Client: The target is a carrier domain-containing protein, possibly just one domain of it. Its sequence: MQTLEPTDINARLVAVLEQRFGEAARALPGDADLADALPGFDSLAALEYVNAVEAAFGIEVDFVGDDVRYQFSTLDRTTEYVRERVEDQAA

The starting binder is this nanobody: EVQLVESGGGLVQAGESLRLSCAASGSTISGYVTGWYRQPPGKQREGVAAILPNGETDYAESVKGRFAISKANAKNTVYLQMNSLRPEDTAVYYCKVFRGADDYWGQGTQVTVSS

Folding the sequences together gives this model.
Amino acid sequence: MQTLEPTDINARLVAVLEQRFGEAARALPGDADLADALPGFDSLAALEYVNAVEAAFGIEVDFVGDDVRYQFSTLDRTTEYVRERVEDQAA
Amino acid sequence: EVQLVESGGGLVQAGESLRLSCAASGSTISGYVTGWYRQPPGKQREGVAAILPNGETDYAESVKGRFAISKANAKNTVYLQMNSLRPEDTAVYYCKVFRGADDYWGQGTQVTVSS
């Protein structure tokens, strides 16, 4: 079980994106729209990103209750979503 | 745990259609993203289509307009309708359930499209 500070979450998210998108993922601003900033980040790639984040953090994303495309559209939004989901599961 | 069984593959000629099925057991899949992947001969597995719990669908560019993913939650089953098949669609097709840390995969069904 890892301690999940926001900067640690962000670094791990970058690692997830780097596996598919390489160096382009490394210098993304936290508020950059991933679909605009990463060539090849289409709608199916976005779902694969969500799935990889679920695996990396051991969380289940709520596709019914949450606006997942919005929540995973930037590193900052994904960081906050992951933090909340990990805290909810820990309770 | 979830067990996934694909069916409906086979040998067809270019321009024909096939419908794949993925029957899930062990757990309900309605709340999860489910999808189809394929592994062409000598290539890495690639995403084909996905369907979200709310019914939204996403497709790889190479299959848009030809393939349609759907599901029947009452049957715990996901489908892939493949129209206007091409030789480059030849692959083993896999069903996947996105379960966070523990994704589930089927064993695959072969689709072969001859020219």

Where does it sit?

Consultant: On a site formed by the target's helical residues Ser43, Leu44, Leu47, Glu48, Asn51, Glu54, Ala55 and Arg69, and loop residues Gly58, Ile59, Glu60, Phe63 and Val64. Numbering is sequential along each chain, not an antibody scheme. All structures and effects on binding here are computed, not measured.

Client: What does G31S/D58L/A101R do?

Consultant: It is expected to help, and becomes the parent, the design that further mutations build on. In CDR2, Leu58 gives up aspartate's hydrogen bond to target Ser43 and salt bridge to Arg69, but still lies against Ser43, Leu44 and Leu47, a largely nonpolar patch that plausibly suits it. In CDR3, Arg101 meets target Gly58, and the binder's Gly100 backbone gains a hydrogen bond to target Glu54. Ser31 in CDR1 makes no lasting contact. No mutation can be credited alone.

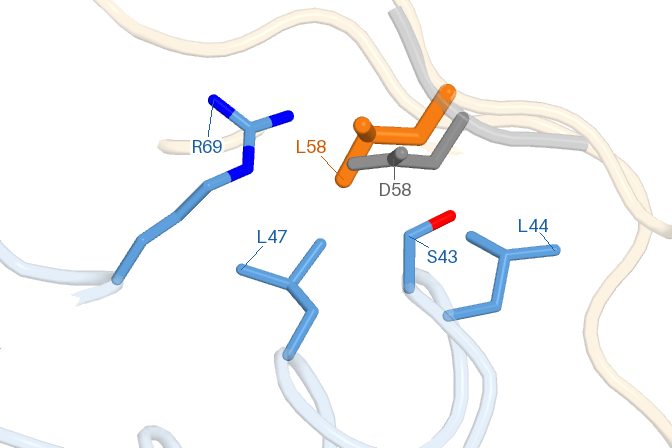
D58L beside target Ser43, Leu44, Leu47 and Arg69, with the old side chain gray, the new one orange and target residues blue. In every panel, a dashed line is a polar contact in that particular model; the text follows the consensus of the predictions, so the two can differ.

Client: And L52Y/G100K/D103Q?

Consultant: That is expected to hurt badly. In the parent, Leu52 rests on target Leu47 and Phe63, while Gly100 and Asp103 hydrogen-bond to target Glu54 and Asn51 respectively. The mutant cannot be placed reliably, so its contacts are unknown.

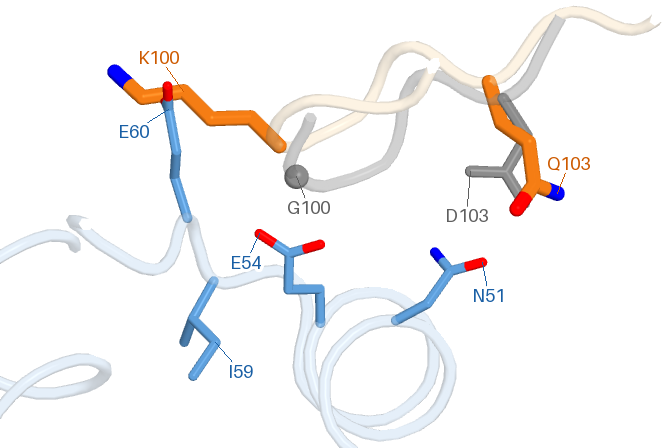
G100K/D103Q laid onto the parent's pose, near target Asn51, Glu54 and Glu60.

Client: How about R101P alone?

Consultant: It is expected to hurt. Proline keeps the contact with target Gly58 and adds Ile59, but binder Leu52 leaves target Leu47 and Phe63, and binder Arg99 loses its packing against Glu60. A stiffer CDR3 may shift how the whole nanobody sits.

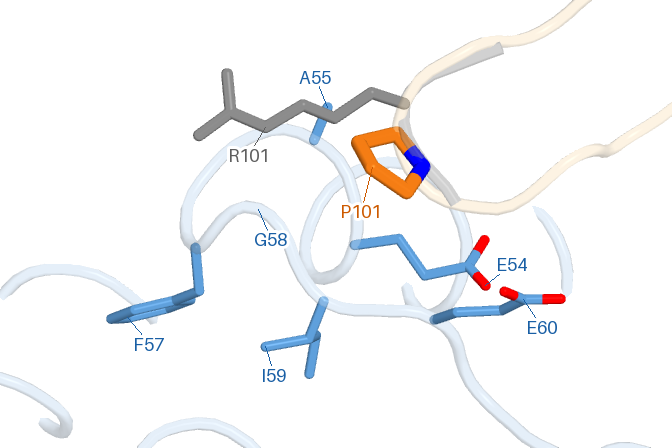
R101P with target Glu54, Gly58, Ile59 and Glu60.

Client: What about V33L/L58N/G100V?

Consultant: This mutant is expected to hurt severely, and gives no trustworthy complex. It enlarges binder Val33, which touches target Leu47 and Phe63, makes binder position 58 polar, and adds a branched side chain where CDR3 approaches target Glu54. Any of these could be responsible.

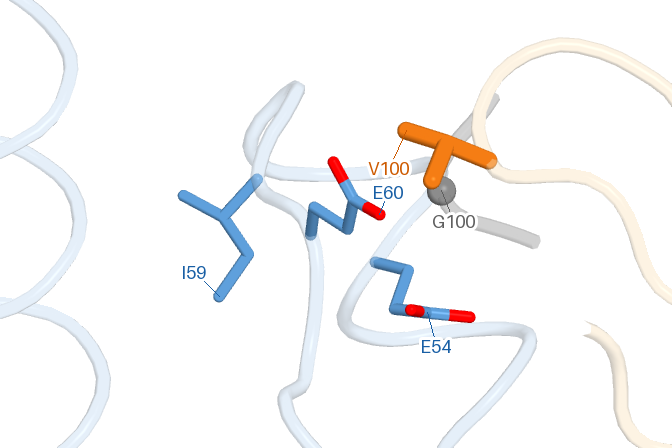
G100V near target Glu54, Ile59 and Glu60.

Client: What happens with just L52F?

Consultant: Even alone, it is expected to hurt greatly. Leucine touches both target Leu47 and Phe63, whereas phenylalanine keeps only Phe63. Farther away, binder Arg99 loses its salt bridge to target Glu60, and binder Arg101 leaves Gly58. Both side chains are hydrophobic, so size or shape is the likely problem.

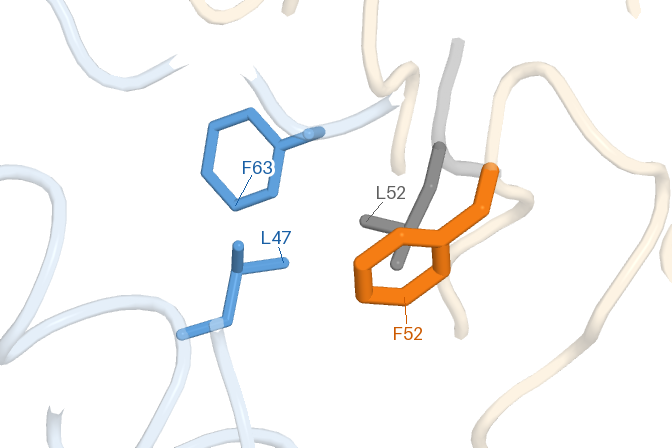
L52F beside target Leu47 and Phe63.

Client: And A50M/L52Q/F98I?

Consultant: Together they are expected to hurt badly, leaving the binding mode unresolved. The parent's Ala50 only grazes target Leu44 and Leu47, its Leu52 covers Leu47 and Phe63, and its Phe98 lies on Leu47 and Asn51. All three mutations could therefore disturb the nonpolar cover over target Leu47.

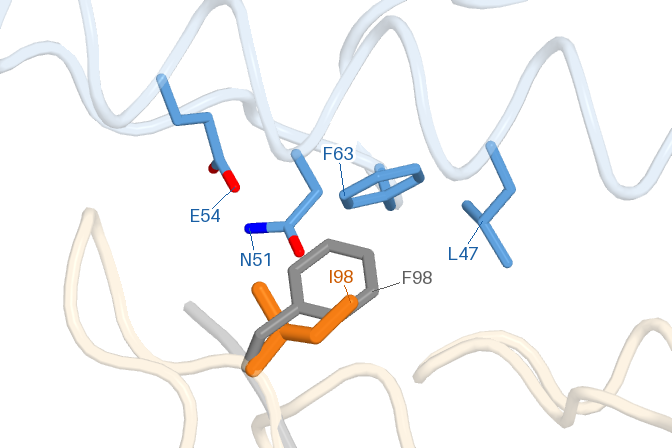
F98I laid onto the parent's pose, with target Leu47, Asn51, Glu54 and Phe63.

Client: How does V33I/K96Y/G100H fare?

Consultant: It is expected to hurt a great deal. Binder Lys96 offers a salt bridge to target Glu48 and a hydrogen bond to Asn51, and tyrosine lacks its charge. Binder positions 33 and 100 also grow where they already meet the target. Without a dependable structure, the cause stays open.

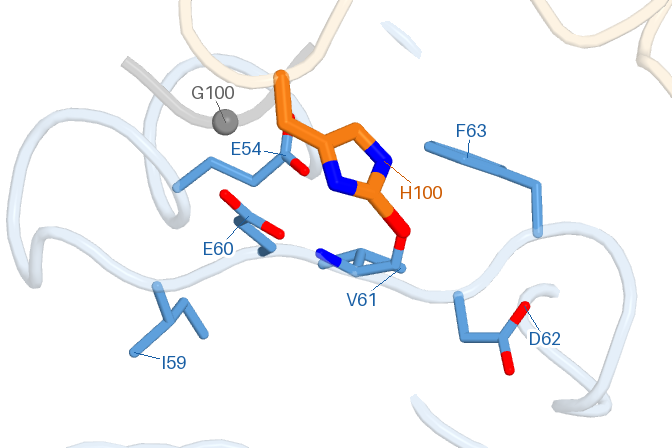
G100H near target Glu54, Ile59, Glu60 and Phe63.

Client: What of V33S/L52Y/R101L?

Consultant: This too is expected to hurt severely, with no credible placement. Binder Val33 and Leu52 share target Leu47 and Phe63, which may be poorly served by a small polar serine and a bulky tyrosine. Whether binder Leu101 keeps arginine's contact with target Gly58 is unknown.

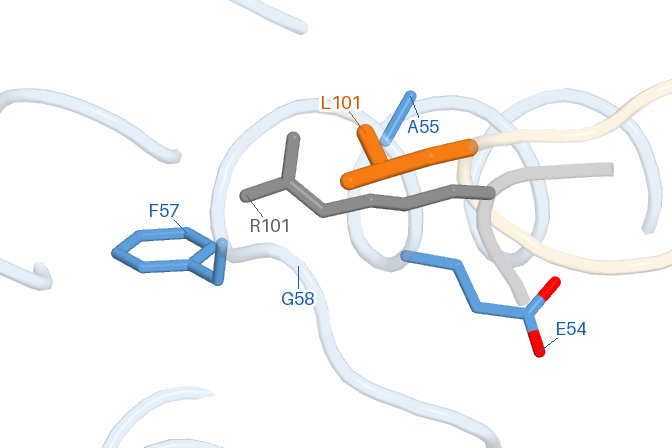
R101L beside target Glu54, Ala55 and Gly58.

Client: And A50F/Y59F/F98S?

Consultant: It is expected to make little difference, so the parent stays. Binder Ser98 loses the ring's packing on target Leu47 and Asn51, while binder Phe50 settles against Leu44 and Leu47, which alanine hardly reaches. Binder Arg101 gains a hydrogen bond to the target's Ala55 backbone, binder Lys96 loses its bond to Asn51, and binder Phe59 stays peripheral. Gains and losses may cancel.

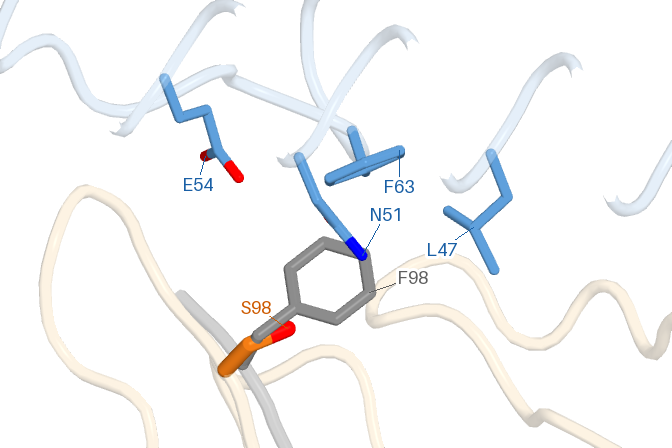
F98S with target Leu47, Asn51, Glu54 and Phe63.

Client: What does D103N do by itself?

Consultant: It is expected to help, and this mutant becomes the parent. Both aspartate and asparagine hydrogen-bond to target Asn51, so the contacts do not explain the gain. Possibly it pays to shed a negative charge near a surface carrying target Glu48 and Glu54.

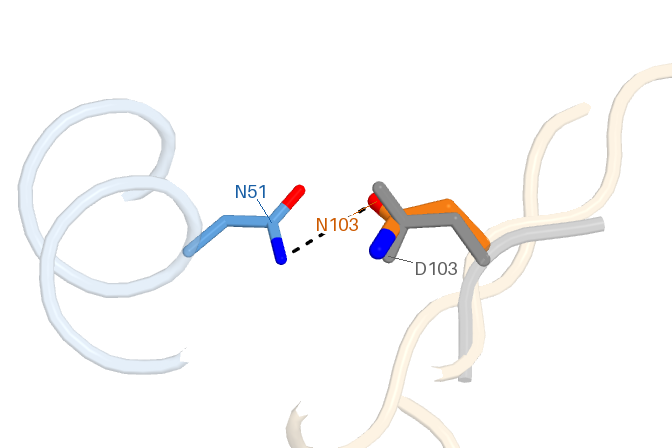
D103N beside target Asn51.

Client: And R99F?

Consultant: That mutation is expected to hurt badly. Arginine lies along target Glu60, whereas phenylalanine finds no stable partner. The binder also loses Gly100's hydrogen bond to target Glu54 and Leu52's contacts with target Leu47 and Phe63. A flexible, positive side chain probably suits this acidic edge better than an aromatic ring.

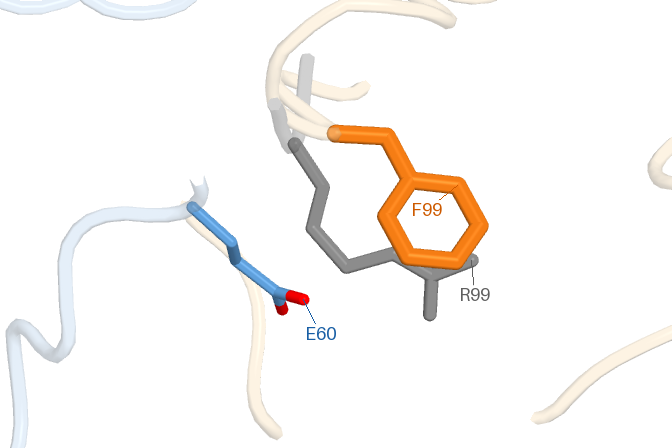
R99F near target Glu60.

Client: How about G55N/R101T/D102E?

Consultant: The combination is expected to help, and is carried forward as the parent. Binder Thr101 still touches target Gly58, though it lacks the hydrogen bond to the Ala55 backbone that arginine makes in the preceding parent. Binder positions 55 and 102 have no persistent contact before or after. The contacts leave this gain unexplained.

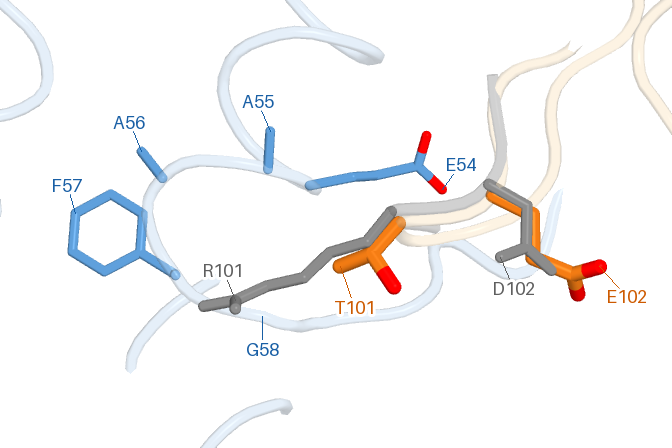
R101T/D102E near target Glu54, Ala55 and Gly58.

Client: What comes of L58F/T101A/N103T?

Consultant: It is expected to hurt. Binder Phe58 trades target Leu44 for Arg69, binder Ala101 lets go of Gly58, and binder Thr103 keeps the hydrogen bond to Asn51. The binder's Val33 and Phe98 both lose target Leu47, which may outweigh a salt bridge gained between binder Lys96 and target Glu48.

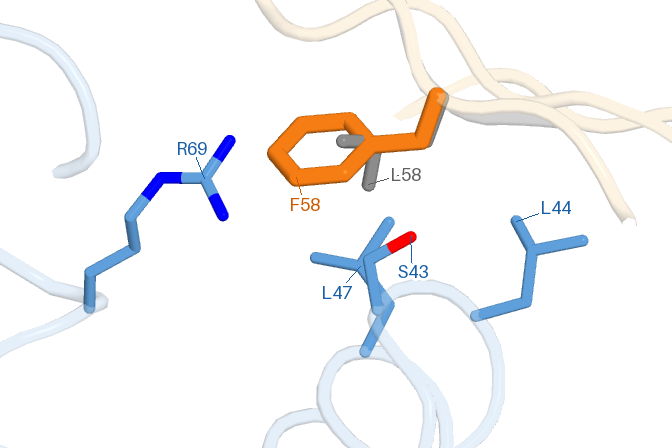
L58F with target Ser43, Leu44, Leu47 and Arg69.

Client: And E56P/L58I/Y59W?

Consultant: These CDR2 mutations are expected to hurt. Proline removes binder Glu56's salt bridge to target Arg69. Binder Ile58 keeps target Ser43 and Leu44 but misses Leu47, and Trp59, like the tyrosine it replaces, only brushes the target. Either loss could matter.

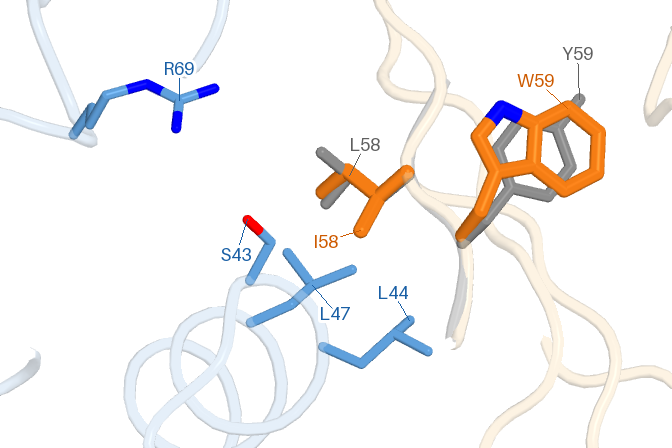
L58I/Y59W beside target Ser43, Leu44, Leu47 and Arg69.

Client: What about G100N alone?

Consultant: It is expected to hurt greatly. The backbone hydrogen bond to target Glu54 survives, and asparagine adds contact with Glu60. However, binder Arg99 loses target Glu60, binder Phe98 loses Glu54, and binder Leu52 loses Phe63. A side chain here seems to displace its neighbours, or the loop may need glycine's flexibility.

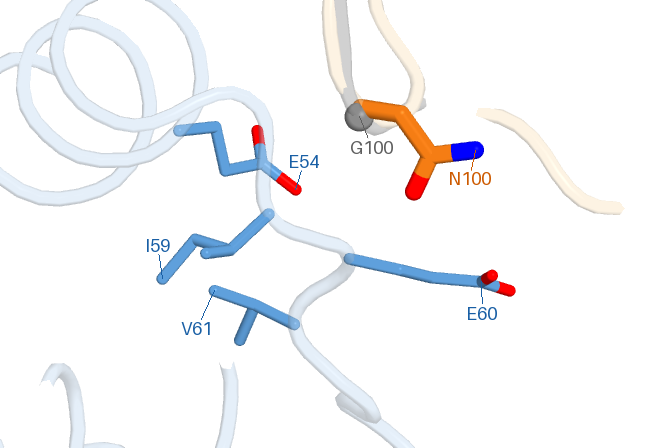
G100N with target Glu54, Ile59 and Glu60.

Client: How does A50F/L52F/R99Q compare?

Consultant: It is expected to hurt severely. Binder Phe50 gains packing on target Leu44 and Leu47, and binder Phe52 retains Leu47 and Phe63, but binder Gln99 scarcely reaches Glu60. Hydrogen bonds vanish between binder Asn54 and the target's Phe63 backbone, and between binder Gly100 and target Glu54. Extra nonpolar bulk apparently does not compensate.

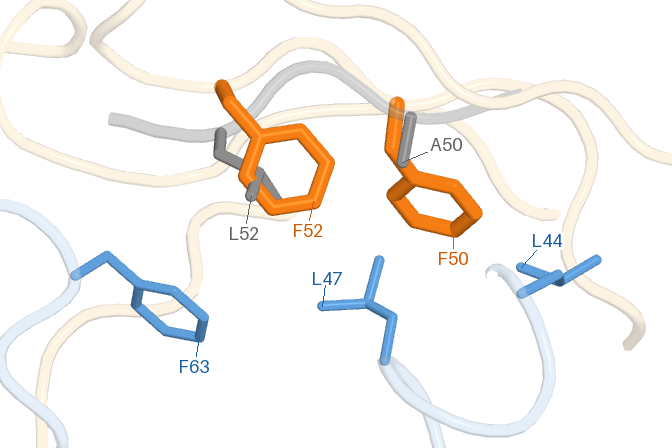
A50F/L52F beside target Leu44, Leu47 and Phe63.

Client: And P53Q/E56W/F98L?

Consultant: This set is expected to hurt badly. Binder Gln53 loosens proline's contact with target Phe63, binder Trp56 forfeits the salt bridge to Arg69, and binder Leu98 keeps Asn51 but loses Leu47 and Glu54. The binder's Leu52 also comes away, so the damage spans CDR2 and CDR3.

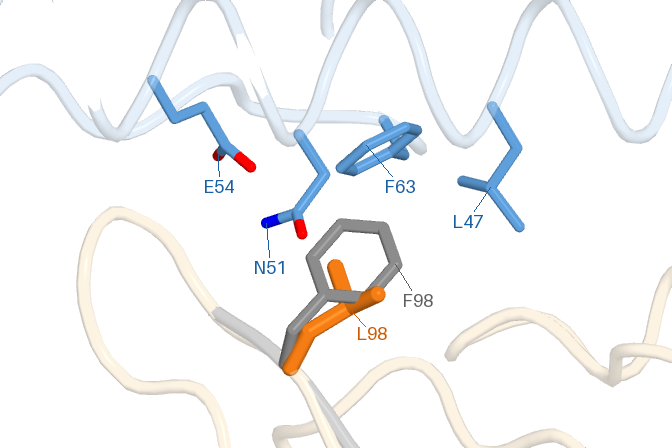
F98L with target Leu47, Asn51, Glu54 and Phe63.

Client: What does A50G/L52F/L58P do?

Consultant: It is expected to hurt a great deal. Binder Pro58 no longer reaches target Leu47, and binder Gly50 remains marginal. Binder Phe52 keeps leucine's partners, yet binder Asn54 loses its hydrogen bond to the target's Phe63 backbone. Given its effect alone on an earlier parent, L52F is a reasonable suspect.

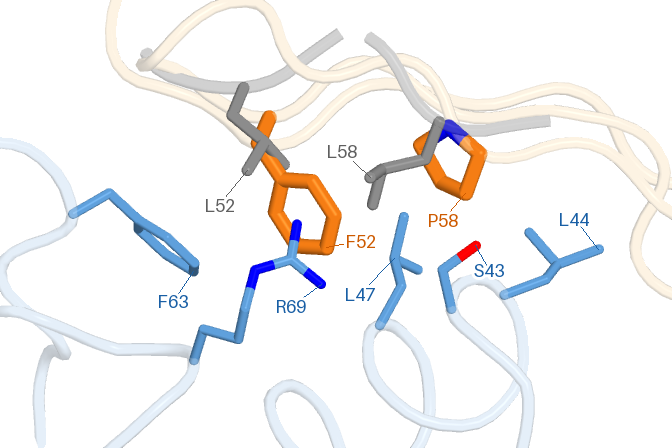
L52F/L58P near target Ser43, Leu44, Leu47 and Phe63.

Client: And V33A/A50G/Y59F?

Consultant: That mutant is expected to hurt greatly. Binder Ala33 keeps target Leu47 but loses Phe63, while binder positions 50 and 59 still only skim the surface. The binder's Leu52 loses target Leu47, its Asn54 loses the bond to Phe63, and its Phe98 loses target Glu54. Smaller side chains may leave the interface underfilled.

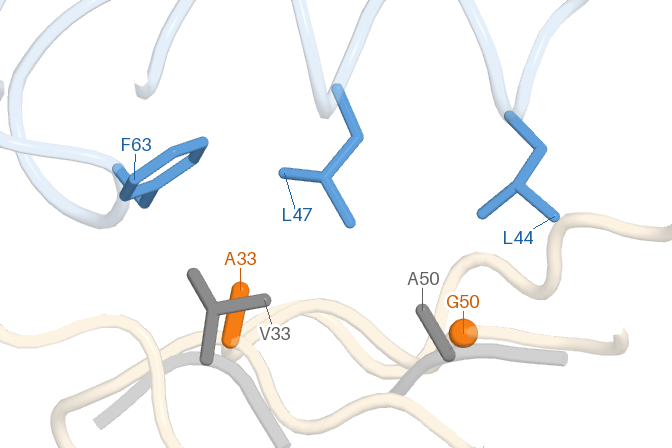
V33A/A50G beside target Leu44, Leu47 and Phe63.

Client: Which design comes out best overall?

Consultant: The one carrying G31S/G55N/D58L/A101T/D102E/D103N. It is predicted to bind far better than the start, with a confidently modelled interface. Its sequence: EVQLVESGGGLVQAGESLRLSCAASGSTISSYVTGWYRQPPGKQREGVAAILPNNETLYAESVKGRFAISKANAKNTVYLQMNSLRPEDTAVYYCKVFRGTENYWGQGTQVTVSS

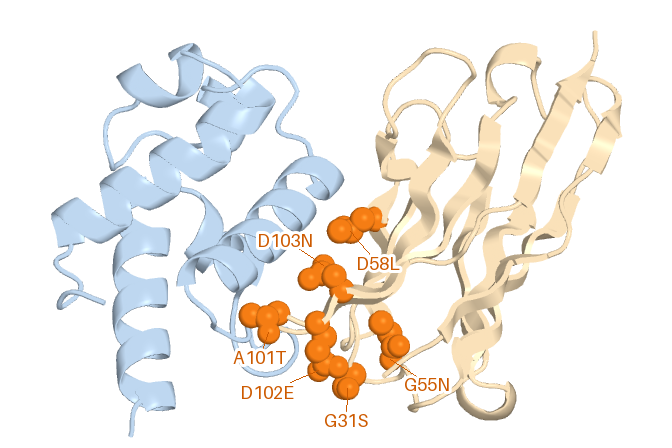
The final complex, with the target pale blue, the binder pale orange and side chains that differ from the start as orange spheres.

Client: So what does this target want from a binder?

Consultant: The predictions favor a closely fitted nonpolar cover over target Leu44, Leu47 and Phe63, supplied by binder Val33, Leu52, Pro53, Leu58 and Phe98. Leucine at 52 has the most direct support, while losing Phe98 appears tolerable in a mutant that also carries Phe50.

Around that core they favor polar partners: binder Glu56 for target Arg69, binder Asn54 for the Phe63 backbone, and binder Lys96 and a neutral Asn103 for target Asn51. In CDR3, they prefer Arg99 beside target Glu60 and Gly100 with its backbone bonded to target Glu54, followed by Thr101 against target Gly58.

They disfavor an aromatic ring at binder position 52 or 99, a side chain at 100 and proline at 101. Every mutant that replaces binder Val33 or Glu56 also fares worse in the predictions, though always alongside other mutations, so that advice is less certain.